The target is NAD(P)H oxidoreductase from Staphylococcus.

Target sequence: MKPLIIITHPDINTSTVNQYWRDKLNQHTDQLDIHELYTTYPDANIDIDYEQKLLMEHDHIIFQFPFYWYSYPPLLKQYFDQVFTYGWAYGSEGNALKGKTFAAAVSVGAQAAQYAEDGPLGYTFETLISPFISTARFVGAQFGGYHTLYGALNPSQETLEENAQQYLQFIESLK

Starting binder sequence: MTRAERRRQLWAQAQEELEKVLAASGDLTRRITKEEGLAIVDKVASDPEDADDVTLFLSPFTNI

Folding the sequences together gives this model.
Amino acid sequence: MKPLIIITHPDINTSTVNQYWRDKLNQHTDQLDIHELYTTYPDANIDIDYEQKLLMEHDHIIFQFPFYWYSYPPLLKQYFDQVFTYGWAYGSEGNALKGKTFAAAVSVGAQAAQYAEDGPLGYTFETLISPFISTARFVGAQFGGYHTLYGALNPSQETLEENAQQYLQFIESLK
Amino acid sequence: MTRAERRRQLWAQAQEELEKVLAASGDLTRRITKEEGLAIVDKVASDPEDADDVTLFLSPFTNI
Repeated sequence: MKPLIIITHPDINTSTVNQYWRDKLNQHTDQLDIHELYTTYPDANIDIDYEQKLLMEHDHIIFQFPFYWYSYPPLLKQYFDQVFTYGWAYGSEGNALKGKTFAAAVSVGAQAAQYAEDGPLGYTFETLISPFISTARFVGAQFGGYHTLYGALNPSQETLEENAQQYLQFIESLK
Repeated sequence: MTRAERRRQLWAQAQEELEKVLAASGDLTRRITKEEGLAIVDKVASDPEDADDVTLFLSPFTNI
């Protein structure tokens, strides 16, 4: 099965990093599927049955988002809250996501060095995304790791291109 | 002055500049552009360490 990339960005067409990643991924749609939540649901009315069916068709799900307020944009939280239903995602008969791989691709404004335990926020980046990791594990999925671009305010074109190639390699490594 | 005290000063200055940028656009809830963010960094930061601290403040407000 192809990997599924679920992109959650509220204004991707003016994004420094998420647009670049999305455009790179669009060159590889013979090898992966792309699903943009804000584009699909501009009114935030998620079609739960459609989303559940889509998730069932893929073994590897990469959630791509900007790191806003040390989390993901609110539509992705709503996606988890509404799509991961009792008796489907969890509960005694809720096995739909068991054995799948969830991974994250996260654009991060600050520099990597600032996400240290002795840094200004007091936590590593991995600690700050642990709610995503716990979400994956609770529904019986595996956490496949994450891809990042730190310093996302002003990456050079060379950094963007090198990082986008690493993102494709990361997606391939999950298989 | 400690690094933490310096960071708080930088964040206060960056917040003032951010408010000016947002007020000029008439939309206080929008994220700022790369160019707007770099202009704030250039105005507020005195050195690369300051620039990193200002960028940390701006991260939630920048369209990345």

All structures and binding effects described here are computed predictions, and none has been measured.

Round 1 introduces D53Q/L56Y into the starting binder, the initial template. In helix 3, D53 hydrogen-bonds to target Q114, and L56 lies against target A110, Q114, P120 and L121. The variant's predicted binding is weaker than the template's. No reliable pose emerges, though a tyrosine hydroxyl may suit this largely nonpolar patch poorly.

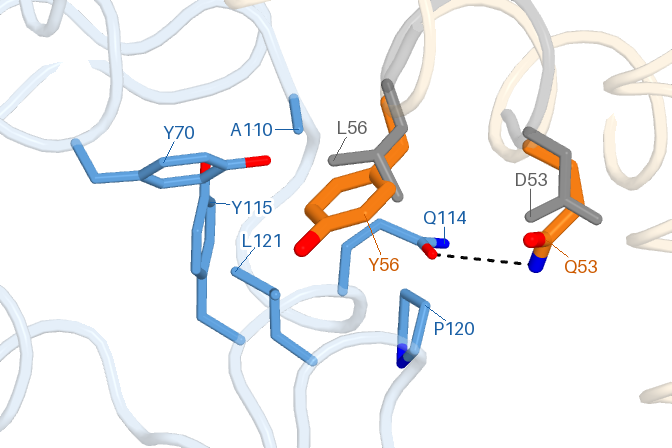
L56Y and D53Q near target A110, Q114, P120 and L121, with old side chains gray, new ones orange and target residues blue. In every panel, a dashed line is a polar contact in that particular model; some don't hold up in repeat predictions, and the text doesn't count them.

Round 2 tests P60V/I64M. P60 touches target W69, while the C-terminal I64 nestles among target P66, Y68, S107, V108 and A152. The modelled interaction is essentially undisturbed, and the template stays. V60 adds target Y70, and M64 trades target P66 and S107 for G109, suggesting an even exchange of packing.

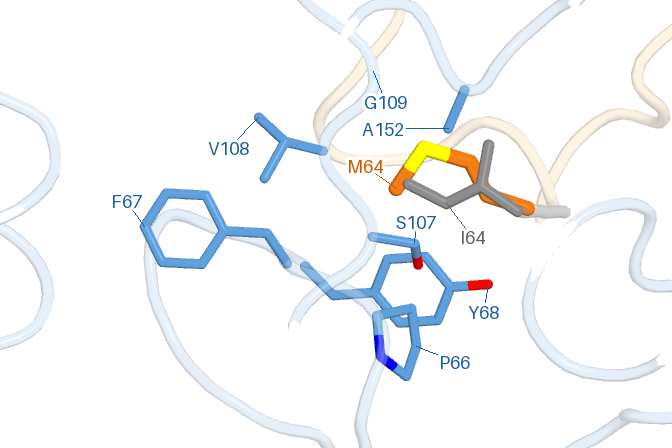
I64M among target P66, Y68, V108 and A152.

Round 3, S59V/I64L, alters the same terminal residue and S59, which touches target G109 and hydrogen-bonds to the A110 backbone. This form is predicted to perform worse than the template. Its placement is uncertain, but valine lacks the hydroxyl for that bond, which may contribute.

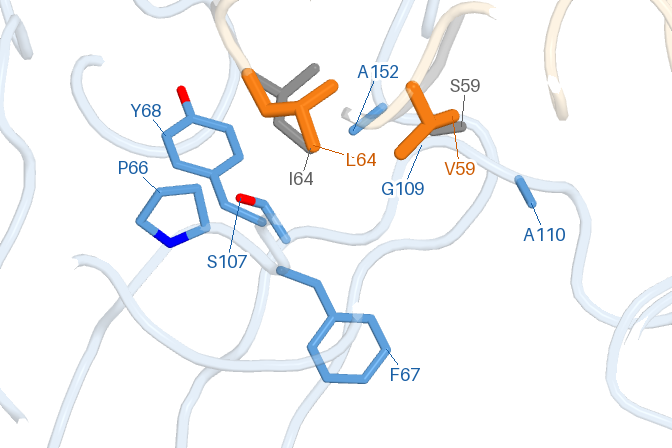
I64L and S59V beside target Y68, G109 and A110.

Round 4 applies L56Q/F61N to helix 3, where L56 covers the patch around target P120 and F61 rests against target W69. Against the template, the pair likely loses on predicted binding. No dependable complex results; both mutations put amides at hydrophobic contacts, plausibly making burial less favorable.

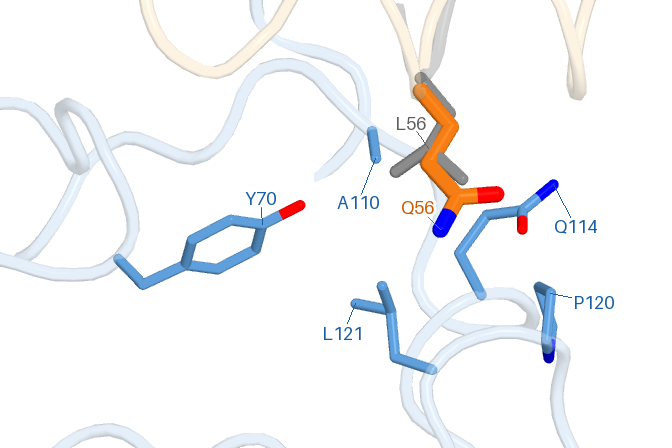
L56Q facing target A110, Q114, P120 and L121.

Round 5 brings in R7I/K34W. R7 in helix 1 touches target P120, and K34 in helix 2 hydrogen-bonds to target N154. Against the template, the variant loses on computed affinity. With its binding geometry unresolved, neither mutation can be singled out.

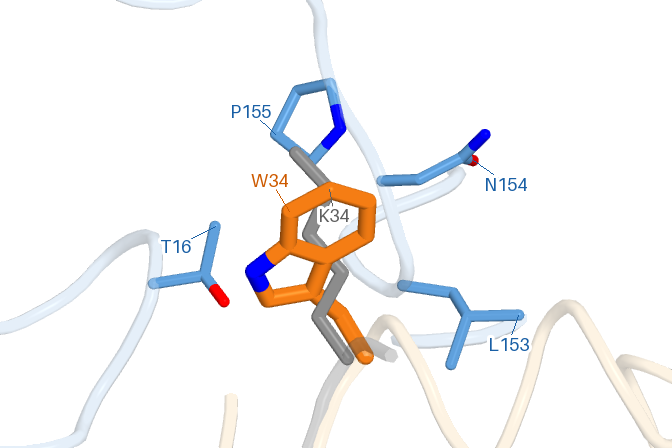
K34W near target T16, L153 and N154.

In round 6, S59Y/I64W replaces the serine bonded to the target A110 backbone and the isoleucine beside target Y68 and V108. Predicted affinity falls far below the template's. The model settles on no clear arrangement, and two large rings may crowd sites that held smaller residues.

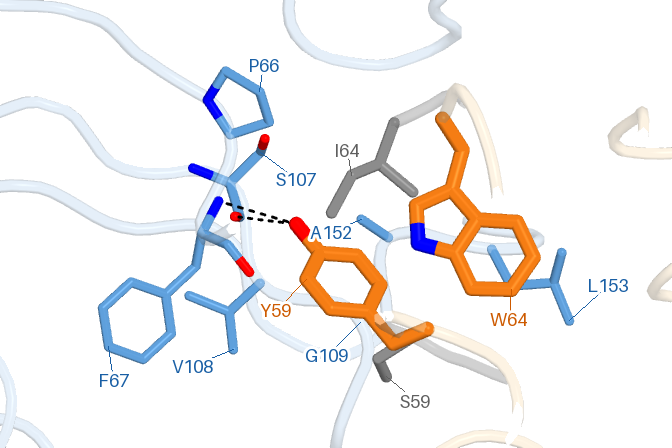
I64W and S59Y near target P66, V108, G109 and A152.

Round 7 examines V41F/L56Y. V41 in helix 2 only grazes target L153, while L56 contacts the target P120 patch. Computed binding is much weaker than the template's, with no trustworthy pose. Tyrosine again appears in a losing pair, although its own effect is not isolated.

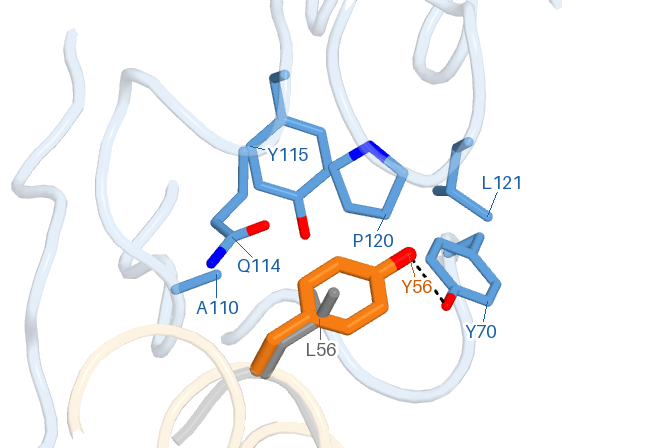
L56Y beside target Q114, Y115, P120 and L121.

Round 8, R7K/K34M, revisits the residues touching target P120 and N154, respectively. With these mutations, the predicted interaction is severely undermined relative to the template. New contacts cannot be assigned, leaving the size of the loss unexplained.

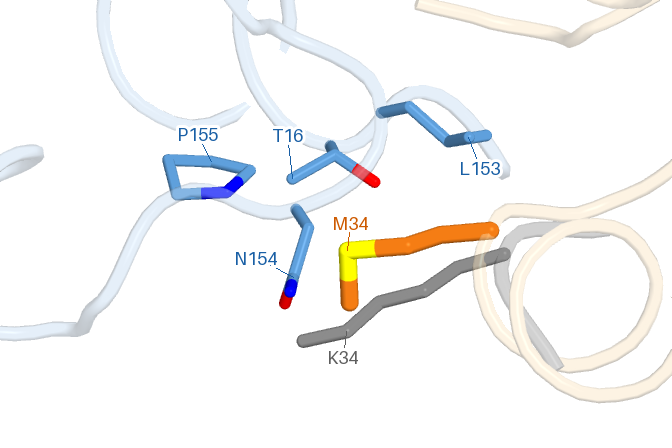
K34M near target T16, L153 and N154.

Round 9 makes D52Y/L56S in helix 3. D52 touches target Q111 and bonds through its backbone to target Q114, which L56 also contacts. This form is expected to perform far worse than the template. Its pose is undetermined, but serine is probably too small and polar to replace leucine's packing.

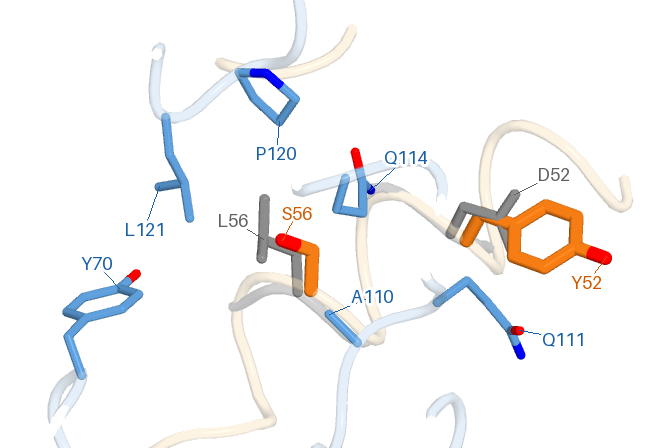
L56S and D52Y near target Q111, Q114 and P120.

Round 10 tries T55V/L56F, changing the threonine against target L153 and the leucine on the target P120 patch. The pair wins on predicted binding and becomes the template. V55 keeps its contact, while F56 retains leucine's partners and adds target Y115. Elsewhere, binder W11 reaches target P120, and binder P60 gains a backbone hydrogen bond with target W69. A phenyl ring may fill the patch better, and valine may better match a leucine neighbor, but their contributions are not separated.

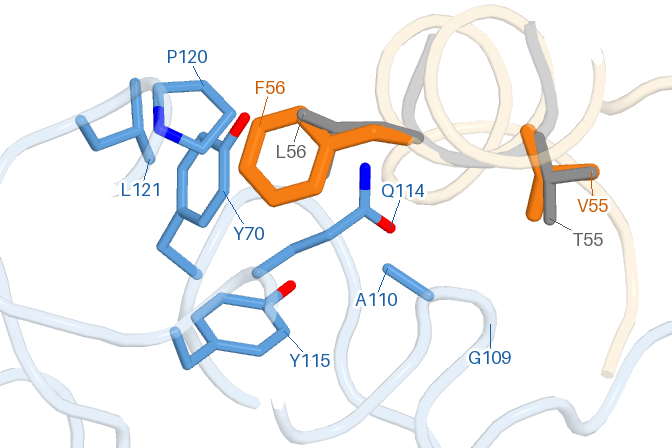
L56F and T55V with target A110, Y115, P120 and L121.

Round 11 adds K34H/S59P to this template, in which K34 bonds to target T16 and touches target L153, and S59 bonds to the target backbone at G109 and A110. The variant loses heavily on predicted affinity and has no credible pose. Proline removes the hydroxyl and may also distort helix 3.

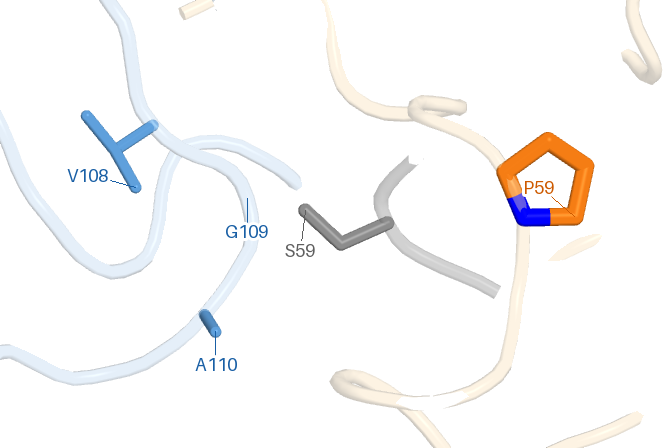
S59P laid onto the earlier design's pose, beside target V108, G109 and A110.

Round 12 introduces G37A/P60N. G37 in helix 2 has no stable target contact; P60 touches target W69 and Y70 and shares a backbone bond with W69. Computed affinity increases sharply, making this the new template. A37 meets target L153, and N60 hydrogen-bonds to target Y70 and the W69 backbone. Binder K34 and T62 also gain bonds to target N154 and Y68, respectively. The amide plausibly satisfies polar groups around the aromatic residues, while alanine may stabilize its helix.

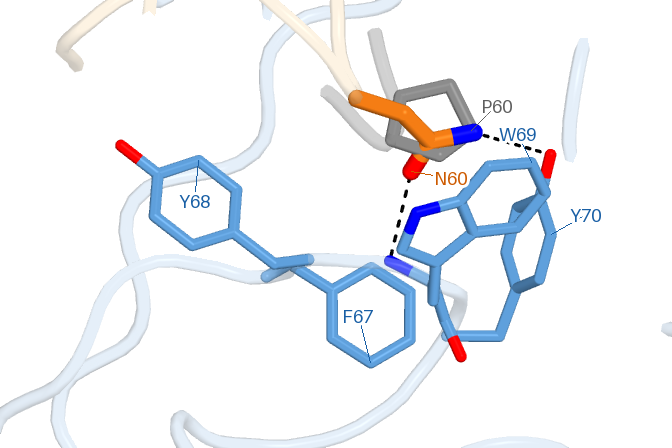
P60N beside target Y68, W69 and Y70.

Round 13 tests F56N/N63L. F56 spans the patch around target Y115 and P120, and N63 in the tail hydrogen-bonds to target H9, D11, T14 and T16. Predicted binding is far weaker than the template's. N56 retains only target A110 and Q114, and L63 only target T14. Lost aromatic packing is a likely cause, though the tail mutation may contribute.

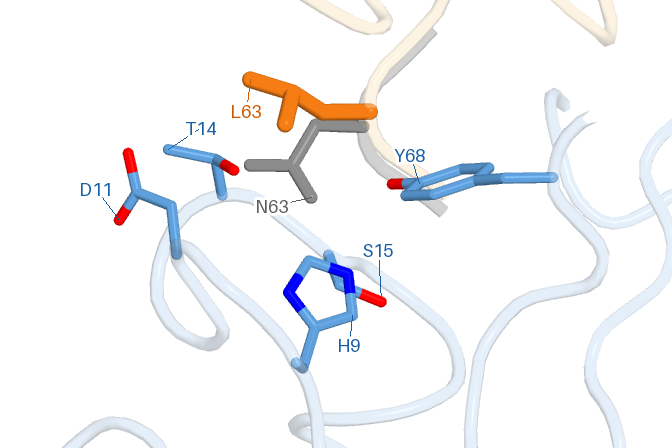
N63L near target H9, D11, T14 and S15.

In round 14, L58V/N60I changes a helix 3 leucine that skims target L153 and the asparagine bonded to target W69 and Y70. The modelled interaction is greatly undermined compared with the template's. V58 remains peripheral, and I60 touches both aromatics without hydrogen bonds. Binder S59 also loses its bond to target A110, so missing polar contacts probably explain the decline.

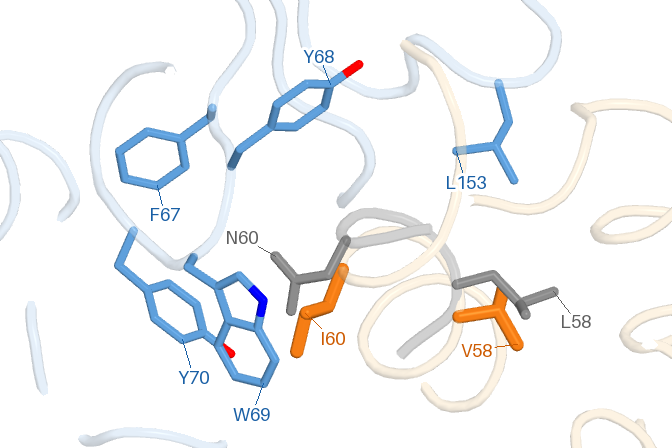
N60I and L58V with target W69, Y70 and L153.

Round 15, N60V/I64W, replaces that same asparagine and the terminal isoleucine among target P66, Y68 and V108. This form performs far worse than the template in the prediction. V60 keeps only packing against target W69. W64 reaches more target residues but loses backbone bonds to target V17 and N18. Added bulk apparently cannot make up for the bonds lost at position 60.

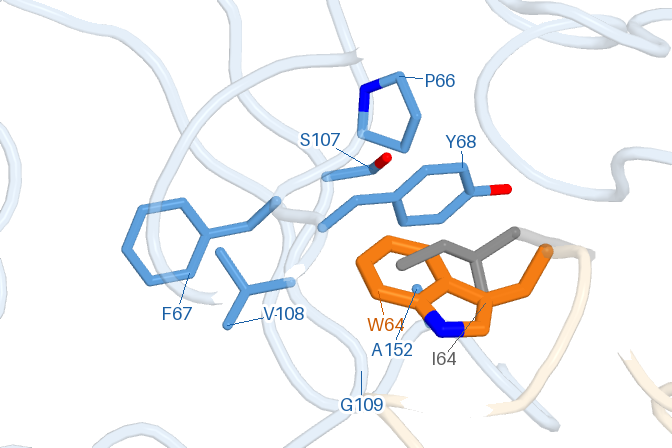
I64W among target P66, F67, Y68, V108 and A152.

Round 16 places K34L/A37F in helix 2, where K34 bonds to target N154 and A37 touches target L153. Against the template, the pair likely loses on modelled binding by a wide margin. Both new residues keep those neighbors, without the hydrogen bond, but binder L38 and V55 lose contact with target L153. The phenyl ring may displace them.

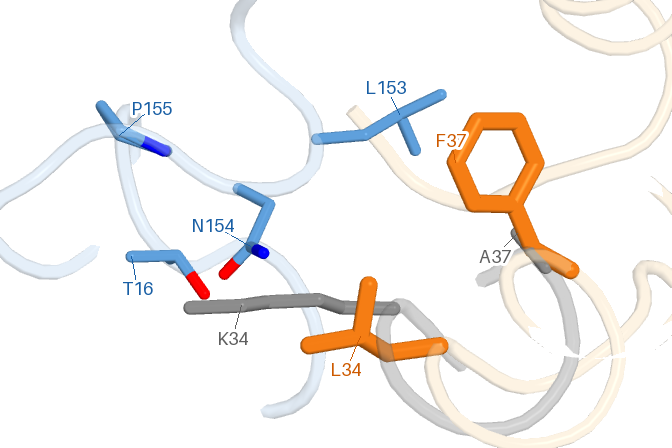
K34L and A37F beside target L153 and N154.

Round 17 applies V55P/F56N to the residues covering target L153 and the P120 patch. Against the template, the variant loses substantially on expected affinity. P55 scarcely reaches target L153, N56 keeps only a hydrogen bond to target Q114, and binder R7, A37 and L38 lose packing contacts. Ring removal and a proline within helix 3 probably loosen the interface together.

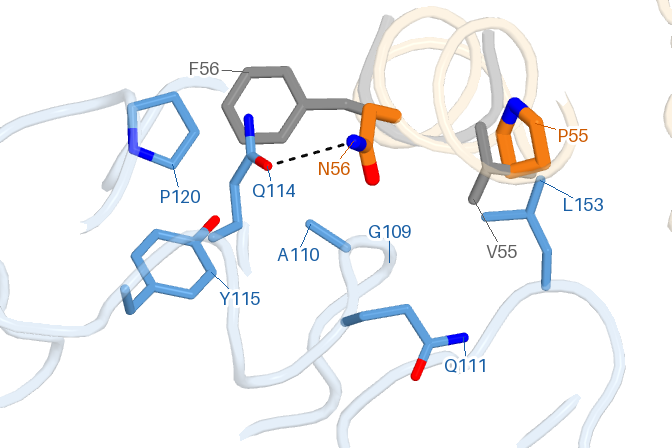
F56N and V55P near target Q114, Y115, P120 and L153.

Round 18 examines L38H/D53N. L38 in helix 2 lies against target L153 and N154, and D53 bonds to target Q114. Predicted affinity decreases from the template's. H38 bonds to target N154 but leaves L153, N53 hardly meets target Q114, and binder K34 and A37 lose their contacts. The new bond seemingly does not repay these losses.

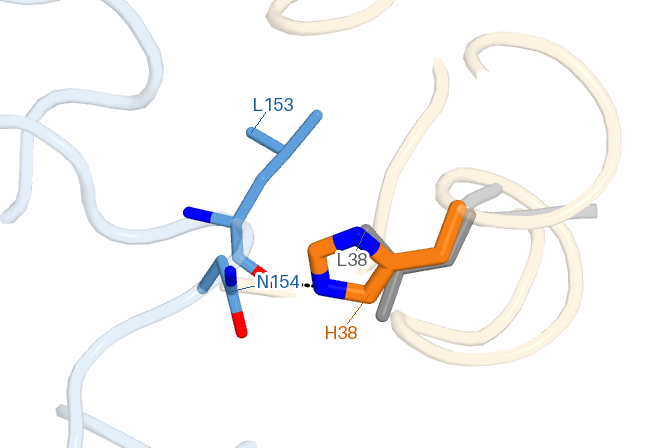
L38H beside target L153 and N154.

Round 19 makes K34A/N63I, replacing the lysine bonded to target N154 and the asparagine bonded to target H9, D11, T14 and T16. Predicted binding is stronger than the template's, and both mutations are kept. A34 touches target L153, while I63 rests against target D11, T14 and S15. Binder I64 gains target G109 but loses its bonds to the V17 and N18 backbone, and binder A37 leaves target L153. The contacts alone do not explain the gain; possibly the lost hydrogen bonds barely offset the cost of stripping water from polar groups.

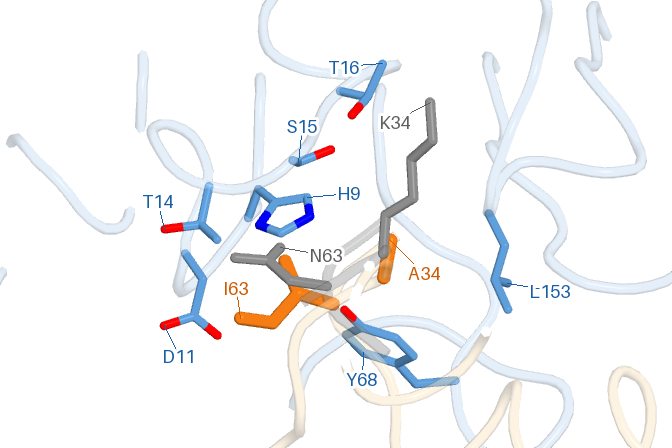
N63I and K34A with target D11, T14, S15 and L153.

The best design overall carries K34A/G37A/T55V/L56F/P60N/N63I. Its interface is modelled with confidence, and its predicted binding is far stronger than the starting binder's.

Final binder sequence: MTRAERRRQLWAQAQEELEKVLAASGDLTRRITAEEALAIVDKVASDPEDADDVVFFLSNFTII

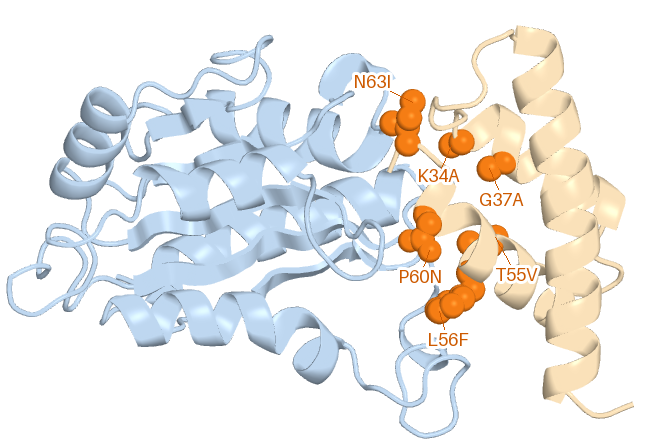
The final complex, with the target pale blue, the binder pale orange and side chains that differ from the start as orange spheres.

For this target, the predictions favor an interface carried by binder helix 3 and the tail, although paired mutations make each positional preference an inference. Position 56 favors phenylalanine against target A110, Q114, Y115, P120 and L121. Position 60 favors asparagine, which can hydrogen-bond to target Y70 and the W69 backbone, and position 59 a small serine that bonds to the target A110 backbone. Around target L153, the preferred binder residues are aliphatic: alanine at 34 and 37, leucine at 38 and valine at 55. Position 63 accepts isoleucine, and position 64 accommodates isoleucine or methionine while its backbone supplies hydrogen bonds. Binder R7, D53 and F61 remain against target P120, Q114 and W69, respectively.

The predictions disfavor variants with polar residues or tyrosine at 56, aliphatic replacements for N60, larger residues at 59, proline at 55 or 59, tryptophan at 64, or aromatic rings on the target-facing side of helix 2.